The target is a putative 3-methyladenine DNA glycosylase from Pseudobdellovibrionaceae.

Target sequence: MGRVLPMSFYRRRTVQVAQELLGHVLIHELRPGHCVAGRIVETEAYLGNEDPACHSYNNRRTERTEVMYRAGGFSYVYFIYGMYFCFNVVTEKKDKAEAVLIRALEPLEGIDKMKKLRRTQNEKILCAGPGRLCQALGIDRGLNGLPLHQPPLWIEEGIAAPQIVAGERIGIAQPEARSWPLRFCLKDSPYVSRRVWGPA

Starting nanobody, numbered sequentially along the chain: QVQLVEYGGGSVQAGGYLRLSCVASGSTFSIDIMGWYRQAPGKERELVASIFSAGATYYADSVKGRFTISRDNAKNTVYLQMNSLKPEDTAVYYCAAGDGSSISPDYWGQGTQVTVSS

Folding the sequences together gives this model.
Amino acid sequence: MGRVLPMSFYRRRTVQVAQELLGHVLIHELRPGHCVAGRIVETEAYLGNEDPACHSYNNRRTERTEVMYRAGGFSYVYFIYGMYFCFNVVTEKKDKAEAVLIRALEPLEGIDKMKKLRRTQNEKILCAGPGRLCQALGIDRGLNGLPLHQPPLWIEEGIAAPQIVAGERIGIAQPEARSWPLRFCLKDSPYVSRRVWGPA
Amino acid sequence: QVQLVEYGGGSVQAGGYLRLSCVASGSTFSIDIMGWYRQAPGKERELVASIFSAGATYYADSVKGRFTISRDNAKNTVYLQMNSLKPEDTAVYYCAAGDGSSISPDYWGQGTQVTVSS
Repeated sequence: MGRVLPMSFYRRRTVQVAQELLGHVLIHELRPGHCVAGRIVETEAYLGNEDPACHSYNNRRTERTEVMYRAGGFSYVYFIYGMYFCFNVVTEKKDKAEAVLIRALEPLEGIDKMKKLRRTQNEKILCAGPGRLCQALGIDRGLNGLPLHQPPLWIEEGIAAPQIVAGERIGIAQPEARSWPLRFCLKDSPYVSRRVWGPA
Repeated sequence: QVQLVEYGGGSVQAGGYLRLSCVASGSTFSIDIMGWYRQAPGKERELVASIFSAGATYYADSVKGRFTISRDNAKNTVYLQMNSLKPEDTAVYYCAAGDGSSISPDYWGQGTQVTVSS
């Protein structure tokens, strides 16, 4: 069991948090002593007011996005109509509405439970996508707005100083949002939702 | 605040290689990401490669396997090693940098010409 990431970890620049979350372990305690857990292998940074792909673009503040304006370290879980839940970590200072989307995990603990929840025996696809990982870990709207340094949903230290590759964010409709490559993956992980292809 | 100066552009035959460098000066300790864009005549500027201070790298599909980006944080310098150059790599190459607070570069260099002849 690694050290729990403190709230101060999330209260930093979003791009830095997105990279540094890679290799750490997301844990959901379904009930006392019964956890599902996965290693974070793919993240995306959403940069708030300046970012057309972010829910809080142009300081948009709605019931849905209100949690993004809290100080970093809280979960932001929302449902994409007709599709799936997405799990995000709020970052930065209070009133700076930025977040990191967790896109994929390597399954580590509670794998039989994940297989039941996902109705598949294929471990590579249990958590390989934002909707898939939420289904596998039992993350839904009830886990929105929770502090990520304590049960039932928290992140612990994992791999130190992993090698990271960057790619374009997936599913972005706005052409102007394609400037910096704000999707980050553990290099060579087979559990990513979409490979970031790099020769060396 | 931050000034970027590119070095290493020039002319080379197809199949050749060049190494670009970009030195950042001024208020550089806020810089988290550096990269290279290019603009060919009549085309839009495109991101070629980028590297974050923690080492994460990105490559456009058109250059994967041929170009390598690297960074010396102590010297605030980014490098682009360009191997197996093709005529379609001909462009003005721009160094770009940002502090990670925006989706777009905050700072741009003046550009350096790379010409690859067949």

All structures and binding effects described here were computed rather than measured, so they remain predictions, however plausible.

## Design 1: Y58→T

The Y58→T mutant was predicted to bind less tightly than the baseline, which was the starting nanobody. In CDR2, Y58 had rested against the target's A166, G167, E168 and P181 and formed a hydrogen bond with E168. With threonine, the binder could not be placed reliably. Threonine keeps a hydroxyl but probably lacks the reach and broad surface of the ring.

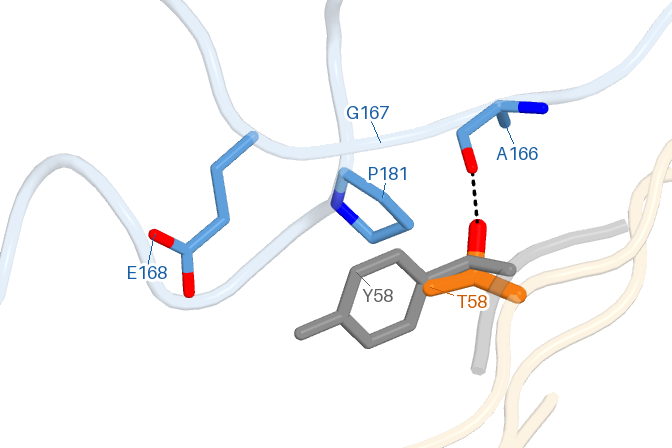
Y58→T beside target A166, G167, E168 and P181, with the old side chain gray, the new one orange and target residues blue. Throughout, dashed lines are the polar contacts of just the one model drawn; the description keeps to bonds found in a majority of the models.

## Design 2: S102→L

Following S102→L, predicted binding was sharply reduced. This CDR3 serine had only grazed the target's L47 and W180. Leucine might seem a good match for those hydrophobic neighbors, but no dependable binding mode emerged, suggesting that the loop had little room for a larger side chain.

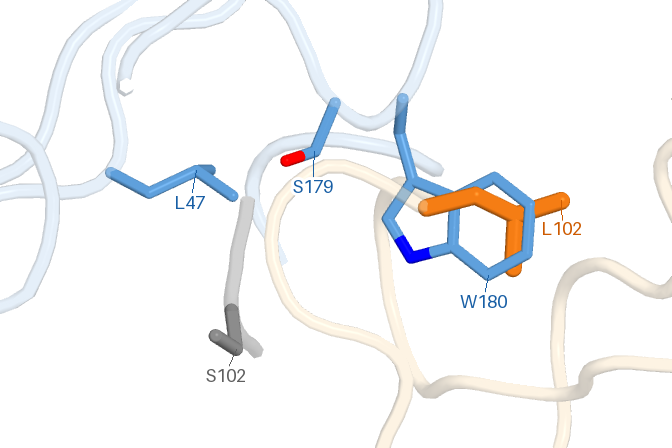
S102→L laid onto the baseline pose, near target L47, S179 and W180.

## Design 3: Y58→V

What Y58→V did to modelled binding was weaken it greatly. The model no longer settled on a clear complex. Valine is too short to replace the ring along target residues A166 to E168, and it cannot hydrogen-bond to E168 through its side chain. Hydrophobicity alone was apparently not enough.

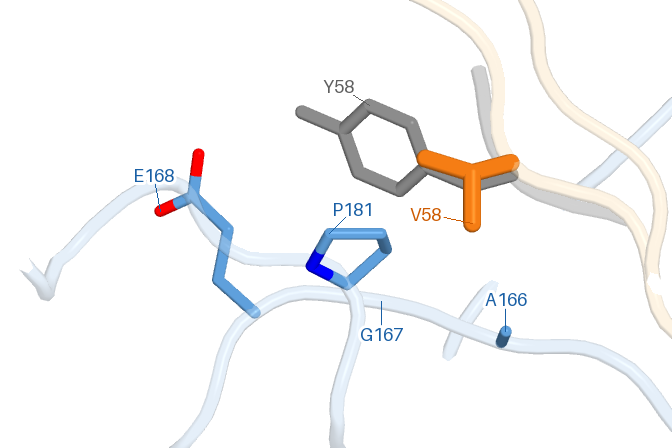
Y58→V with target A166, G167, E168 and P181.

## Design 4: G35→W

When G35→W was applied, the computed association became much weaker. G35, in CDR1, lay at the edge of contact with the target's W180, and the variant's placement was uncertain. The binder's I33, Y37, S50 and P105 already surrounded W180, so a second tryptophan probably took up space that the target's own ring needed.

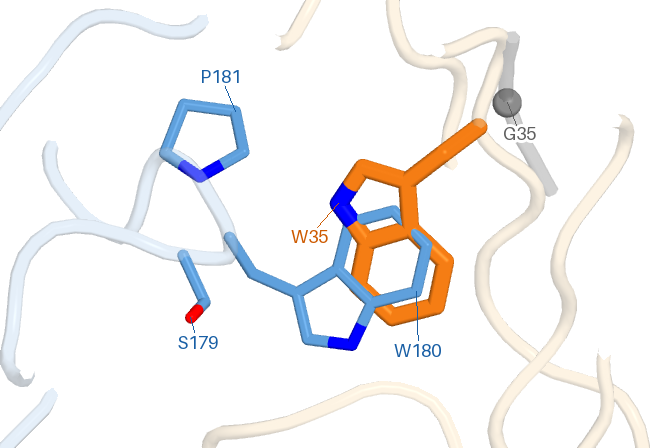
G35→W overlaid on the baseline pose, with target S179, W180 and P181.

## Design 5: Y59→S

Once the binder acquired Y59→S, the complex was expected to be less stable. Y59, in CDR2, had made no consistent contact with the target, yet serine left the docking in doubt. The contacts did not explain this, though the ring may help support the neighboring strand residues.

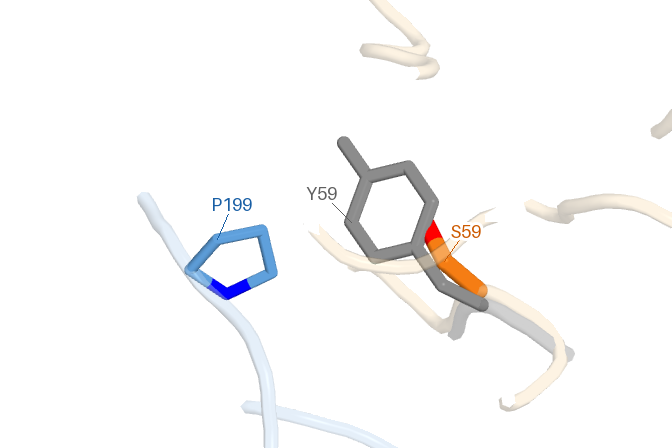
Y59→S superimposed on the baseline pose, near target P199.

## Design 6: A56→F

The A56→F mutant was predicted to bind far less tightly than the baseline. The CDR2 alanine had nestled against the target's I164 and F184, while phenylalanine gave no trustworthy arrangement. A methyl group may be about all that fits here, since the adjacent binder residue, T57, came close enough for a backbone-to-backbone hydrogen bond with target A166.

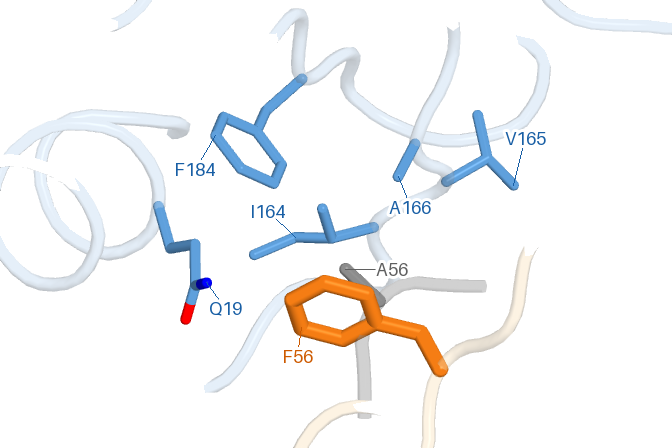
A56→F among target Q19, I164, V165, A166 and F184.

## Design 7: Y58→D

Following Y58→D, modelled binding fell steeply, and the binder's position became ambiguous. Aspartate removed the ring that had covered target G167 and P181. It would also bring a negative charge toward E168, formerly a hydrogen-bond partner, which may have compounded the loss.

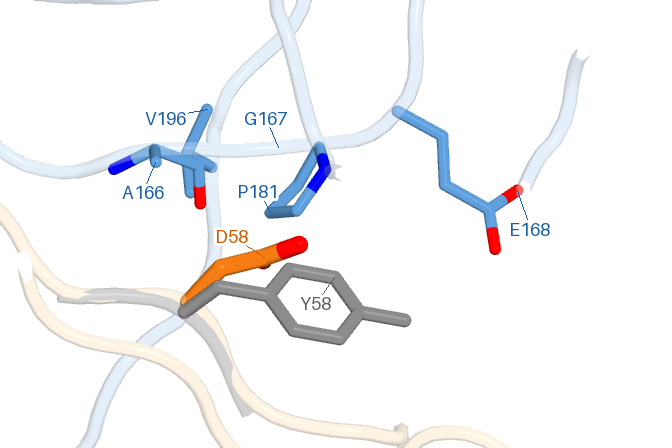
Y58→D laid onto the baseline pose, with target A166, G167, E168 and P181.

## Design 8: Y59→R

The predicted effect of Y59→R was to weaken binding substantially. No convincing complex formed, although the tyrosine had no lasting target contact to lose. Since long, charged arginine also fared poorly where small serine had, the ring itself seemed to matter.

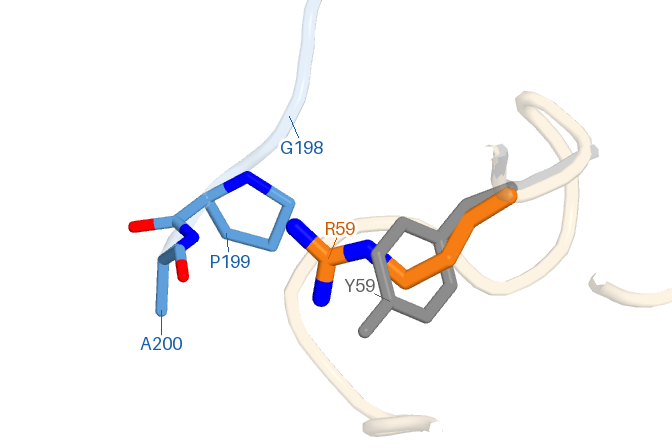
Y59→R overlaid on the baseline pose, near target G198, P199 and A200.

## Design 9: A54→T

When A54→T was applied, predicted binding strengthened. The CDR2 alanine had merely brushed Q19, on a target helix, whereas threonine formed a hydrogen bond with it. A small hydroxyl-bearing side chain suits a glutamine amide, which likely explains the gain. Elsewhere, binder Y59 picked up contact with target P199, and binder I103 lost contact with target P52. This design became the baseline.

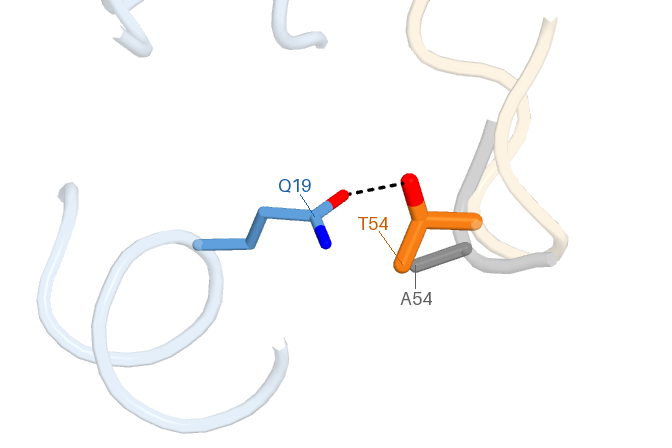
A54→T next to target Q19.

## Design 10: P105→L

With P105→L in the binder, the complex was expected to be much less stable. The CDR3 proline had leaned against the target's W180, and leucine yielded no well-defined pose. Proline stacks well on aromatic rings and restrains the backbone, and either property could have been missed.

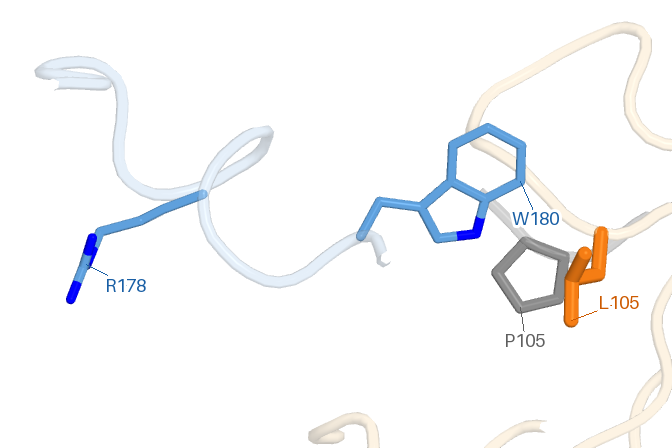
P105→L with target R178 and W180.

## Design 11: I33→V

The I33→V mutant was predicted to bind much more weakly than the baseline. I33, in CDR1, had also pressed against target W180. Valine is just one carbon smaller, yet the model could no longer dock the binder with confidence, which suggests that the fit around this tryptophan was exacting.

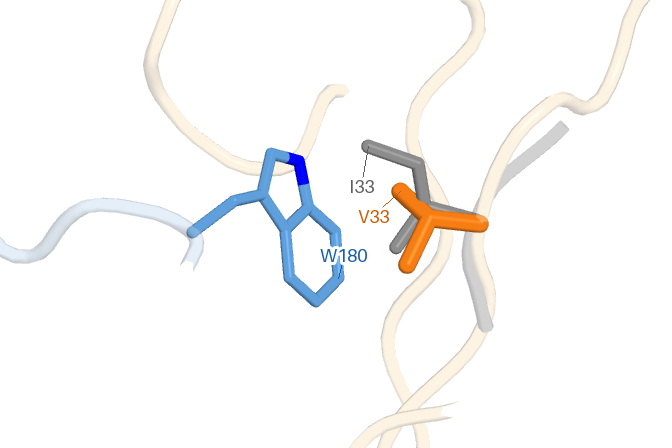
I33→V superimposed on the baseline pose, beside target W180.

## Design 12: Y59→V

Following Y59→V, computed binding dropped markedly. In the current baseline, Y59 lay against the target's W197 and P199, both good partners for an aromatic ring. Valine left the complex poorly defined. Lost packing may have contributed, but the earlier substitutions at this position hurt even without those contacts, so a structural role was also plausible.

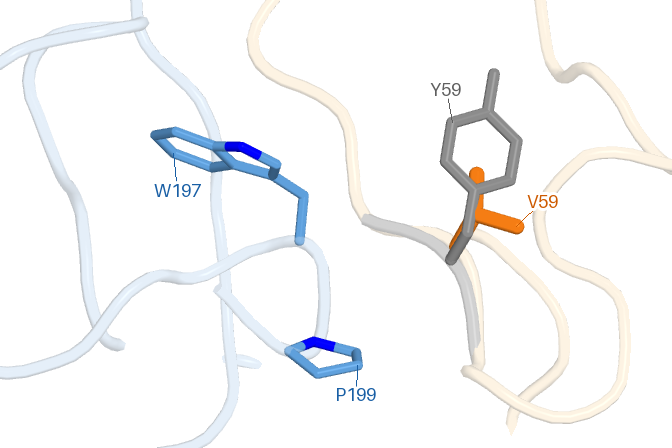
Y59→V with target W197 and P199.

## Design 13: S104→R

What S104→R did to predicted binding was strengthen it. In the baseline, this CDR3 serine only skimmed target R178, S179 and W180. Arginine reached out to form a salt bridge with target E176, its length and positive charge apparently suiting that acidic loop residue. Binder T54 also settled more closely against Q19. The substitution joined A54→T in the baseline.

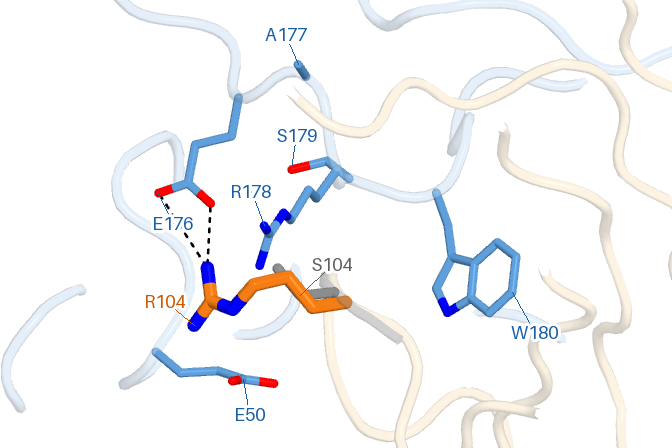
S104→R with target E50, E176, R178, S179 and W180.

## Design 14: Y58→R

When Y58→R was applied, the modelled interaction weakened severely. Arginine could in principle pair with target E168, but no reliable pose was found. Together with the threonine, valine and aspartate results, this suggested that position 58 needed the flat ring lying across A166, G167 and P181 as well as a partner for E168.

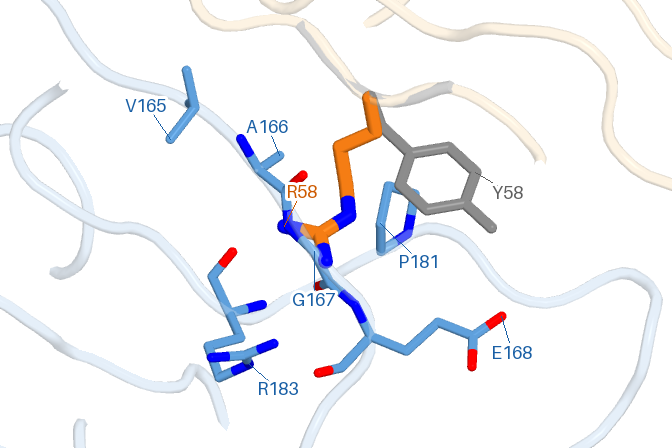
Y58→R laid onto the baseline pose, with target A166, G167, E168 and P181.

## Design 15: D32→Q

Once the binder acquired D32→Q, the complex was expected to be more stable. The CDR1 aspartate had been in marginal contact with target V15 and Q19, and glutamine made no persistent contact at all. The contacts therefore offered no explanation, although removing a charge from the rim of the interface may have helped. This substitution was also carried forward.

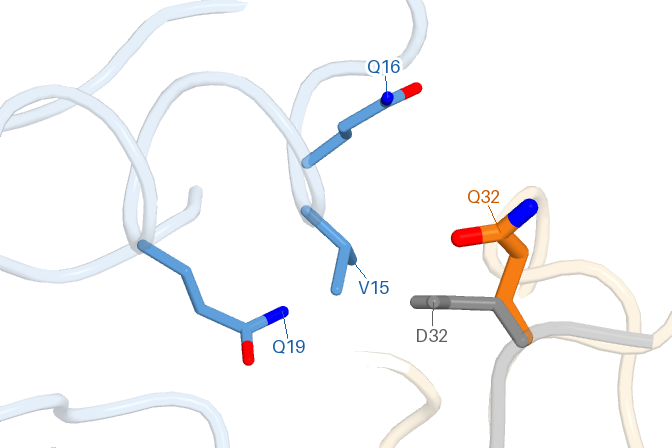
D32→Q near target V15, Q16 and Q19.

## Design 16: S102→M

The S102→M mutant was predicted to bind far less tightly than the baseline. Serine had lightly touched target L47 and W180, but methionine found no stable partner, and the whole binder shifted. Its I33, Y37 and S50 all lost their packing against W180, while its I103 gained some. As with leucine, extra bulk seemed incompatible with the original fit.

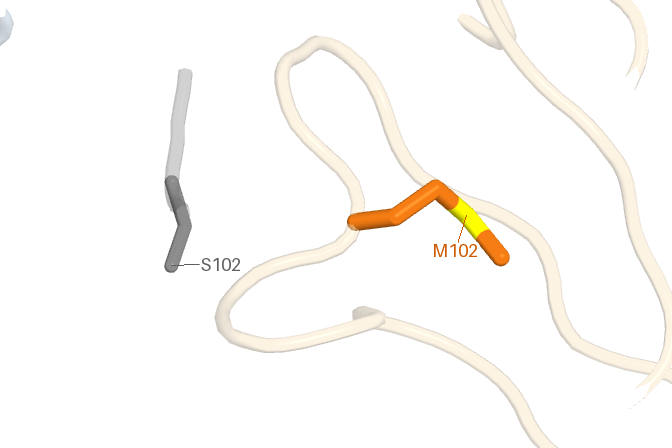
S102→M, with the old binder laid onto the new pose and no target residue close enough to be drawn.

## What the target wants

The best design was design 15, combining D32→Q + A54→T + S104→R. It was predicted to bind far better than the starting nanobody, with a confidently modelled interface.

Final sequence: QVQLVEYGGGSVQAGGYLRLSCVASGSTFSIQIMGWYRQAPGKERELVASIFSTGATYYADSVKGRFTISRDNAKNTVYLQMNSLKPEDTAVYYCAAGDGSSIRPDYWGQGTQVTVSS

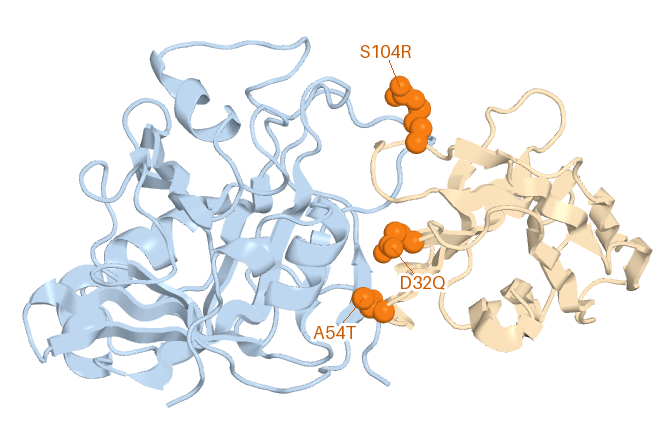
The whole final complex, with the target pale blue, the binder pale orange and the side chains at D32→Q, A54→T and S104→R as orange spheres.

The predictions favor a close-fitting cradle for target W180, built from binder I33, Y37, S50 and P105. Nearby, binder I103 made a backbone hydrogen bond to W180 and contacted target L47, D51 and L182. Positions 35 and 102 appear to need small residues, and both trimming I33 and replacing P105 were costly.

Along CDR2, the predictions favor aromatic rings with small residues between them. F52, which was not varied, covered target V15, Q19, A166, P181 and F184. A56 stayed close to I164, T57 paired its backbone with A166, Y58 spanned A166 to E168, and Y59 met W197. Every replacement tried for either tyrosine lowered predicted binding.

At the edges, the favored changes were polar: threonine at 54 to hydrogen-bond with target Q19, glutamine in place of aspartate at 32, and arginine at 104. The arginine's salt bridge to E176 was not among the final model's contacts, so it is less certain, while binder D99 did form one with target R13. Overall, the predictions favor refining this polar rim while avoiding added bulk at 35, 56 and 102 and any loss of the rings at 58 and 59.